Mutating a nanobody against a Lineus longissimus PRELI domain protein

Target, PRELI domain-containing protein 2-like isoform X1 (possibly a single domain of it): MVIHIDVKHVFKYPIESVAHAHLNKYIIAKDNFVERIDTHEKKVDGLAGLVYRRRIATCTNVVPYLLRKLNLLNEPNIHLEEESWFYHRRRRLELKSRSLTWSHYALLSEESTFEPCETNTKWTVLRQHGMINIHGIGPLGRLIEMFAEGFLHQGVKRGLNNMEQLLHDHHGVPDSNVPSVNKEDGETHTTTNFHSSGT

Starting binder, a 118-residue nanobody: QVQLQESGGGLVQPGGSLRLSCAASGSTSDIFFEGWYRQVPGKERELVATILYTGRTAFADSARGRFTISRGNAKNTVYLQMNNLKPEDTAVYYCWSFEPFSRNPQTWGQGTQVTVSS

Predicted complex (target, then binder):
């Protein structure tokens, strides 16, 4: 069974702000599902004006509460990989995300593009395609189908709401805090760094 | 935090009916599933019926056709209507809620005894 979602959303903020907000989304915003996010790889191509990142999000594994018969899914966490390409001269952000931990039962993937709105270059258009491919669950198929449909739609909604909240907070009050995955000691400010969500 | 309170259990003859209620209080806006599990002593809890926030429902094979699950008009109460009850339905019935985006994704009620005997 394959479930798809296609989303278009306009953020009334320039792409530089939106890209920054995305990078910090799960560091600053309170999201109990994403426990931590780590940058595993960063590459900068100055000639292309490209910043590439590969991040791993560690998320709460909620499947055991739903599917008690699948012992292979008893790990306390799931892992999602996000790759990002920020072309700062072209003013384009591309994201690809995928699940790492459910390969025998489900594959989650997401692709997103952010680019300036054609009618107002101070605004950013997000186009997002999400997919969950579910197989091999047997008599629990209906329960898993119901969960996956709801999870995909609400996950997208939560991601958009978190982005809008972060953008609003950043523009309303100058952010003197620098979010950090590495703790910031001895400073007057506390900041959160980079998020990945595959949103 | 969600809190759950069951009611409606009791003693009933085979072929009879009971209606269980589960009232949810606290922060209920992120609930995905609500429903019932049941437990016979010495065995694991098993799903009986559940309802998604969209209104879609799922049932264990043992409950399908005999039980129905619904929400009250205020949407803070979920009902399990149990018809044509059998002795094998005797168990403690637990209300259950599931919030996949929460740090603590599930919540249980205290349980209510259902006994089916002649």
């Amino acid at each position: 069974m394959v479930i798809h979602i296609d989303v278009k959303h306009v953020f009334k903020y320039p792409i530089e702000s939106v890209a920054h907000a995305h990078l910090n989304k799960y560091i600053i915003a309170k999201d109990n599902f994403v426990e931590r996010i780590d940058t595993h790889e960063k590459k900068v191509d100055g000639l292309a004006g490209l910043v590439y990142r590969r991040r791993i999000a560690t998320c709460t594994n909620v499947v055991p509460y739903l599917l008690r018969k699948l012992n292979l899914l008893n790990e306390p966490n799931i892992h999602l990989e996000e790759e990002s390409w920020f072309y700062h001269r072209r003013r384009r952000l591309e994201l690809k995300s995928r699940s790492l931990t459910w390969s025998h039962y489900a594959l989650l993937s997401e692709e997103s593009t952010f680019e300036p709105c054609e009618t107002n270059t101070k605004w950013t258009v997000l186009r997002q395609h999400g997919m969950i491919n579910i197989h091999g669950i047997g008599p629990l198929g209906r329960l898993i189908e119901m969960f996956a449909e709801g999870f995909l739609h609400q996950g997208v909604k939560r991601g958009l709401n978190n982005m809008e909240q972060l953008l609003h907070d950043h523009h309303g009050v100058p952010d003197s805090n620098v979010p950090s995955v590495n703790k910031e000691d001895g400073e007057t400010h506390t900041t959160t760094n980079f998020h990945s969500s595959g949103t | 935090q969600v809190q759950l309170q069951e009611s409606g259990g009791g003693l009933v003859q085979p072929g009879g009916s009971l209606r269980l209620s589960c009232a949810a209080s606290g922060s209920t806006s992120d609930i995905f599933f609500e429903g019932w599990y049941r437990q016979v002593p010495g065995k694991e809890r098993e799903l009986v019926a559940t309802i998604l926030y969209t209104g879609r429902t799922a049932f264990a094979d043992s409950a399908r056709g005999r039980f129905t699950i619904s929400r009250g008009n205020a949407k803070n109460t979920v009902y399990l209507q149990m018809n044509n009850l059998k002795p094998e339905d005797t168990a403690v019935y637990y209300c259950w809620s599931f919030e996949p985006f929460s740090r603590n994704p599930q919540t249980w009620g205290q349980g209510t005894q259902v006994t089916v005997s002649s």

The target site is largely helical. Its central stretch offers hydrophobic L143, M146, F147 and F151 among polar R142, E145, E149, Q154, K157 and R158. Target residues N32, F33 and V62 to K69 complete the surface. Numbering is sequential along each chain, with no antibody scheme. All structures and changes in binding described here are computed, and none is measured. The reference is the best design so far, and each trial starts from it.

Trial 1 is F32I in CDR1, where the phenylalanine lies against target G150, F151 and Q154. If this mutation is made, binding is predicted to be better. Isoleucine keeps G150 and Q154 but leaves F151, while binder S29 and D30 gain polar contacts with target K157, and D30 also with Q154. The smaller side chain may let the loop settle against the helix. F32I enters the reference.

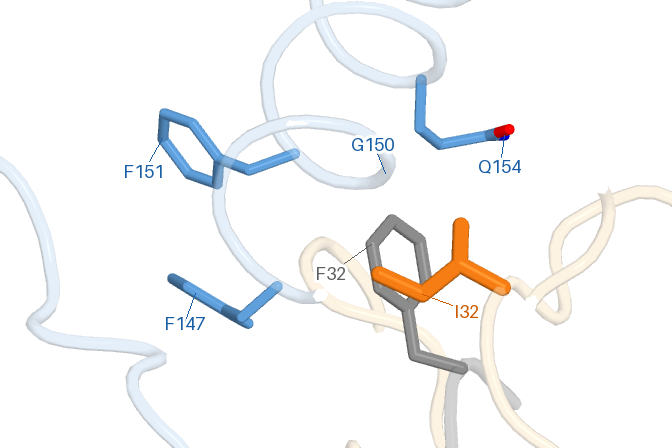
F32I beside target G150, F151 and Q154, with the old side chain gray, the new one orange and target residues blue. Throughout, dashed lines are the polar contacts of just the one model drawn; the description keeps to bonds found in a majority of the models.

Trial 2 is L52I+F101V. Binder L52 in CDR2 touches target M146 and E149, and F101 in CDR3 sits among target F33, F151, Q154, G155 and R158. In the prediction, this mutant looks like a long step backward. I52 keeps the leucine's partners, but V101 loses F151, Q154 and G155, gaining a backbone hydrogen bond to target N32. Valine is probably too short for this pocket, although neither mutation is tested alone.

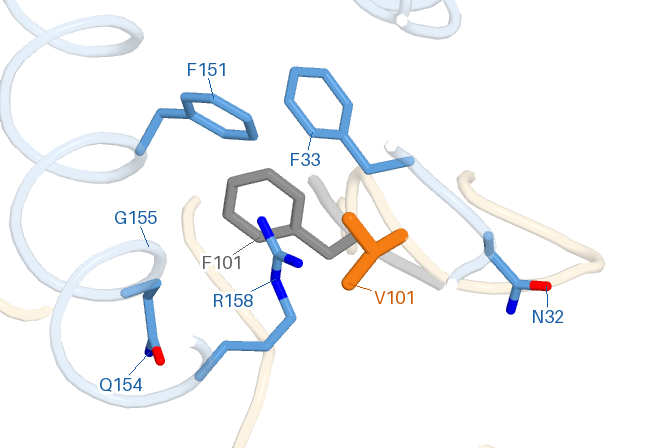
F101V among target F33, F151, Q154 and R158.

Trial 3 is L52S+A58F, both in CDR2. The leucine meets target M146 and E149, and the alanine meets R142, L143 and M146. This variant gains predicted affinity. S52 retains only M146, while F58 presents a whole ring to the alanine's three partners. Fuller cover of this hydrophobic patch may explain the gain, with serine perhaps making room. Both mutations are carried forward.

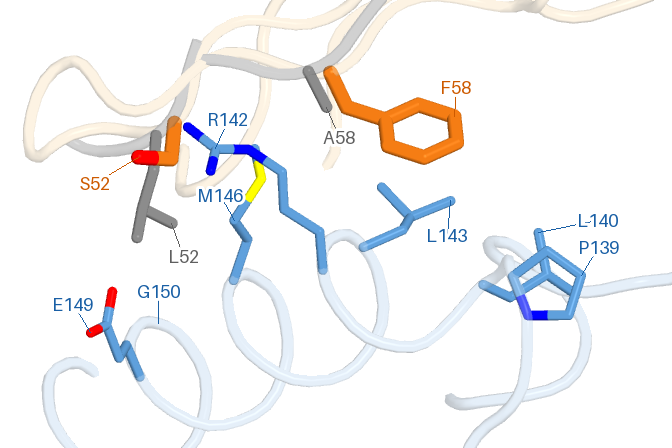
A58F and L52S near target R142, L143, M146 and E149.

Trial 4 is F58V+F101I, replacing the binder rings that rest on target R142, L143 and M146 and in the pocket by target F151. Modelled binding deteriorates sharply versus the reference. Both new residues keep the old partners, and I101 adds a backbone hydrogen bond to target R158, so the contacts do not explain the drop. Smaller branched side chains may fill the same spaces less well.

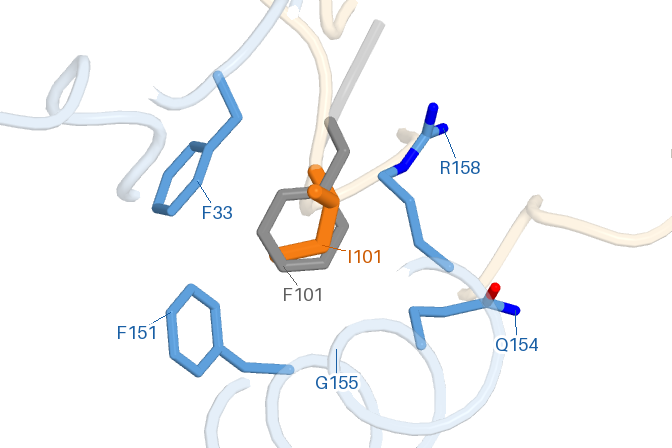
F101I among target F33, F151, Q154 and R158.

Trial 5 is R103S, at a CDR3 arginine that leans on target N32. Relative to the reference, the computed association is essentially unaltered. Serine only grazes N32, suggesting that the arginine's contact contributes little. The reference keeps R103.

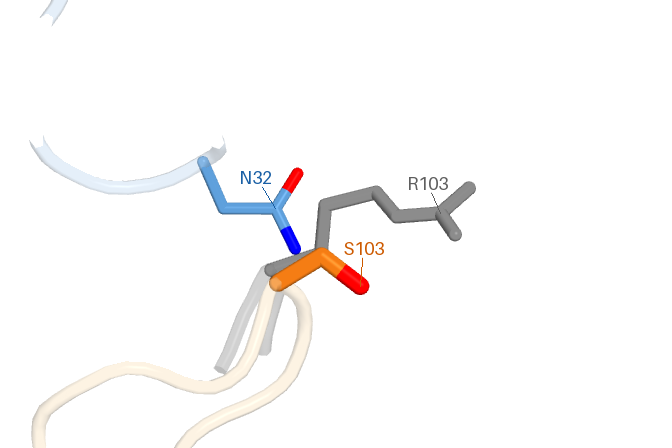
R103S next to target N32.

Trial 6 is D30E+S52V+Y53A. Binder D30 forms a salt bridge with target K157, and S52 touches target M146. Binder Y53 lies over target E149, G150 and H153, hydrogen bonding to the E149 backbone. With these mutations, binding is expected to be poorer. V52 still reaches M146, but E30 loses the salt bridge and A53 has no lasting contact. Either loss could account for the decline.

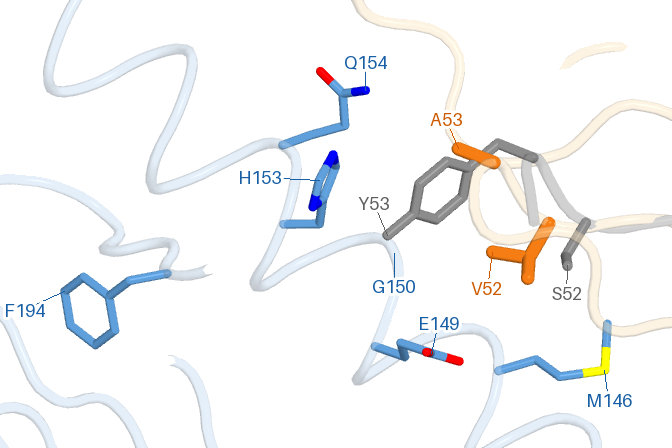
Y53A and S52V facing target M146, E149, G150 and H153.

Trial 7 is S52F+Y53L+R56L, all in CDR2. The serine and tyrosine cover target M146, E149, G150 and H153. The arginine rests on M146 and pairs with target E145 and E149, despite the like charge of target R142 nearby. The triple mutant looks like a major setback in predicted binding. It has no reliable modelled placement, so its contacts cannot be read. Crowding at position 52 and lost charge pairing are possible causes.

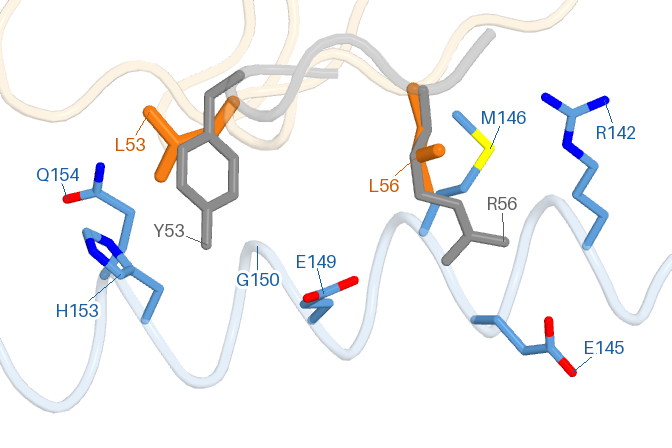
Y53L and R56L with target E145, M146, E149 and H153.

Trial 8 is F33L+P105R+Q106E. The binder's own F33, in CDR1, contacts target L66, L143, M146 and F147. In CDR3, P105 has no consistent partner and Q106 just brushes target Y65. The variant is predicted to gain affinity. L33 keeps M146 and F147, and binder T50 now reaches L143 and M146. R105 meets target V62, though close to the positive target R68, and E106 hydrogen bonds to the Y65 backbone. The gain could come from central repacking, the new CDR3 contacts or both. All three mutations join the reference.

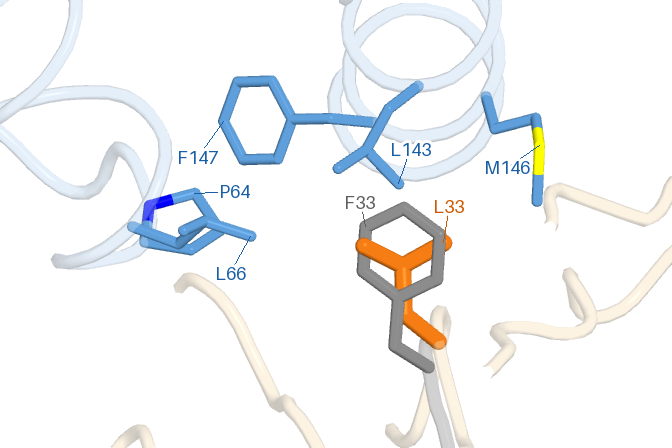
Binder F33L beside target L66, L143, M146 and F147.

Trial 9 is L33G+R56V+F58L. All three old residues touch target M146. The leucine also meets target F147, the arginine pairs with E145, and the phenylalanine covers L140 and L143. Computed binding falls far below that of the reference. G33 scarcely reaches F147, and V56 and L58 hold only M146. Thinner packing and the missing salt bridge probably outweigh the contacts gained elsewhere.

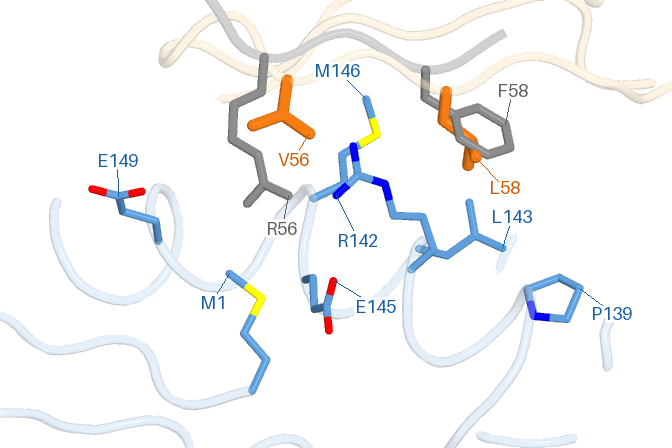
F58L and R56V near target R142, L143, E145 and M146.

Trial 10 is I32P+F101M. Binder I32 touches target F147, G150 and Q154, and F101 occupies its pocket by target F151. Relative to the reference, the pair greatly weakens the predicted association. M101 keeps the pocket partners and adds backbone hydrogen bonds. P32 loses F147, and binder S29 loses its backbone bond to Q154. Proline may distort CDR1, and flexible methionine may be a poor substitute for a ring, but the effects cannot be separated.

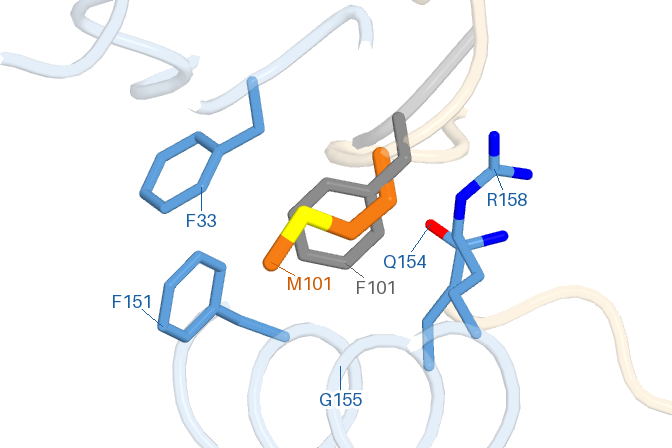
F101M among target F33, F151, Q154 and R158.

Trial 11 is F58I alone, changing the ring that covers target L140, L143 and M146. If it is made, binding is predicted to be poorer. Isoleucine trades L140 for target R142, while binder T57 loses its backbone hydrogen bond to R142 and T50 loses L143. A broad aromatic side chain seems to seat this part of CDR2 better than a branched aliphatic one.

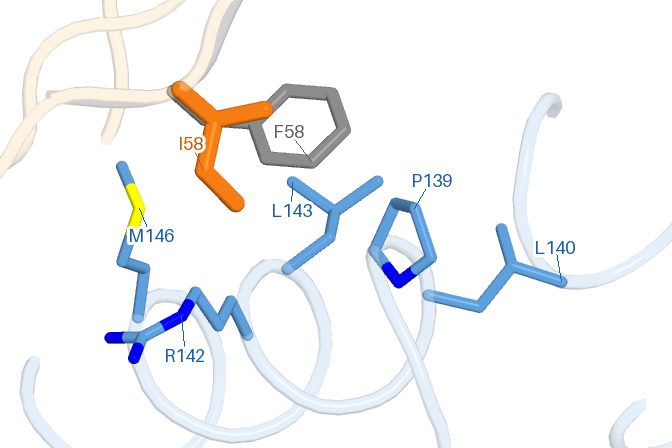
F58I against target L140, R142, L143 and M146.

Trial 12 is I32N+F58W. The isoleucine lies on target F147, G150 and Q154, and the phenylalanine on L140, L143 and M146. In the model, this mutant looks like a wash. Binder N32 hydrogen bonds to Q154 and the F147 backbone, and W58 covers target R142, L143 and M146. The new polar bonds may offset the loss of binder D30's salt bridge to target K157. The reference stands.

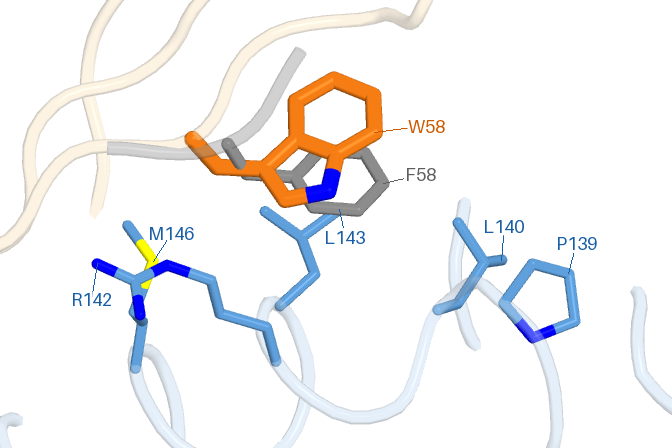
F58W against target R142, L143 and M146.

Trial 13 is T50A, at a CDR2 threonine touching target L143 and M146. The variant roughly keeps its predicted affinity and is not adopted. Alanine hardly reaches either residue, but binder F58 contacts both, which may make the threonine dispensable.

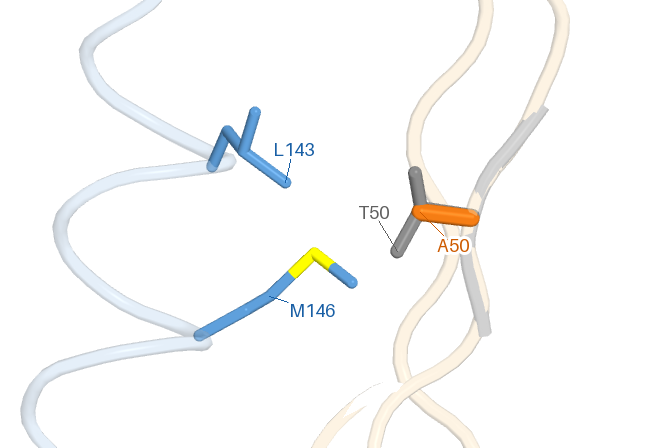
T50A beside target L143 and M146.

Trial 14 is F98Y, at a CDR3 ring set against target P64 and F147. Modelled binding holds steady versus the reference. Tyrosine keeps both contacts and adds a hydrogen bond to the backbone of target V62. That bond may only repay the cost of taking a hydroxyl out of water. F98 stays.

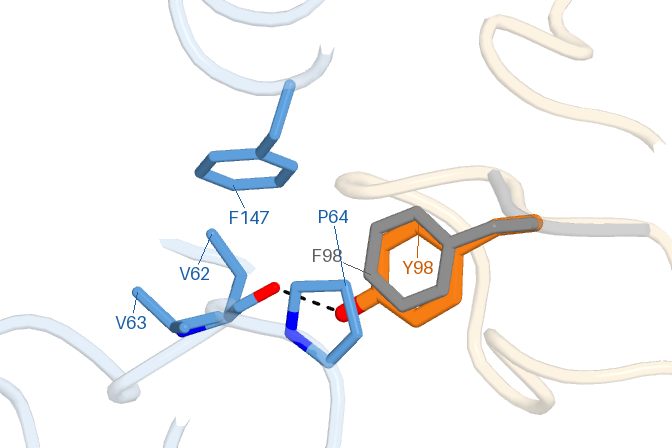
F98Y near target V62, P64 and F147.

Trial 15 is T57D+R103N. The threonine's backbone bonds to target R142, and the arginine lightly touches target N32. Relative to the reference, the predicted association hardly changes. D57 adds a salt bridge to R142 and N103 hydrogen bonds to N32, while binder T50 loses its packing. Competition from water probably limits the value of these polar additions. Neither is kept.

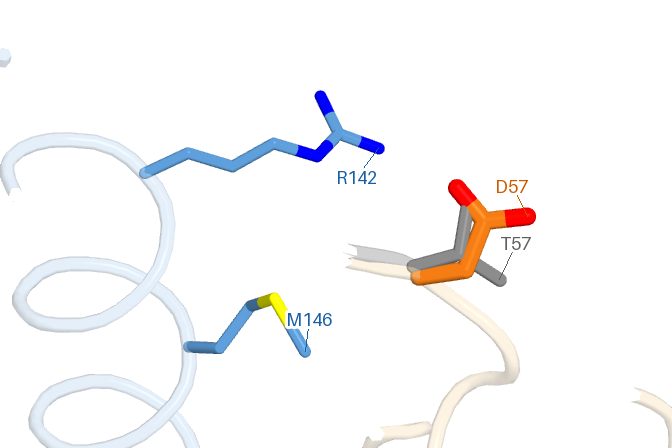
T57D beside target R142 and M146.

Trial 16 is Y53F+F58W. The tyrosine lies over target E149, G150 and H153, and the phenylalanine over L140, L143 and M146. If both mutations are made, binding is expected to be comparable. Each new ring keeps the same partners, although binder T50 again loses contact. The tyrosine hydroxyl appears unnecessary, and position 58 seems to accept a larger ring. The reference is unchanged.

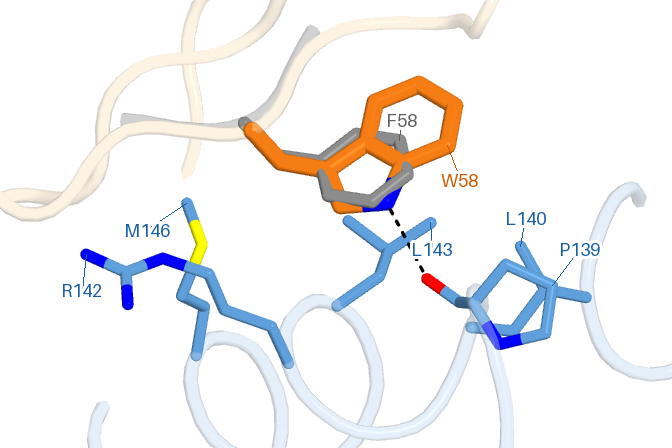
F58W against target L140, L143 and M146.

The best design is the trial 8 variant, carrying F32I+F33L+L52S+A58F+P105R+Q106E. It is predicted to bind far better than the start, and its interface is modelled with confidence.

Final sequence: QVQLQESGGGLVQPGGSLRLSCAASGSTSDIILEGWYRQVPGKERELVATISYTGRTFFADSARGRFTISRGNAKNTVYLQMNNLKPEDTAVYYCWSFEPFSRNRETWGQGTQVTVSS

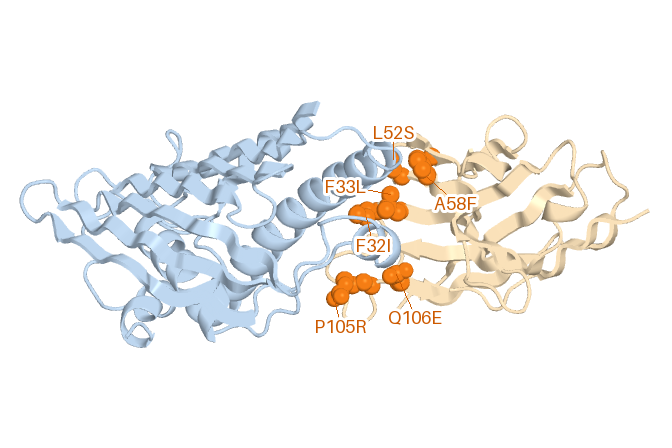
The final complex, with the target pale blue, the binder pale orange and side chains that differ from the start as orange spheres.

The predictions favor a binder that lays aromatic rings along the target's central helical stretch. The clearest case is binder position 58, where phenylalanine over target L143 and M146 beats isoleucine and tryptophan appears acceptable. Phenylalanine at 101, between target F33, F151 and R158, and a ring at 53, over target G150 and H153, also seem important, though these positions change only alongside others.

Around those rings, the favored binder has moderate or small side chains: isoleucine in preference to phenylalanine at 32 and, as parts of combined changes, leucine at 33 and serine at 52. It keeps salt bridges from D30 to target K157 and from R56 to target E145, while R105 and E106 reach target V62 and Y65.

The predictions argue against aliphatic replacements for the rings at binder 53, 58 and 101, and against combinations that remove R56 or put proline at 32 or glycine at 33. Added polar contacts at 57, 98 and 103 bring no evident predicted gain, so preserving the aromatic packing comes first.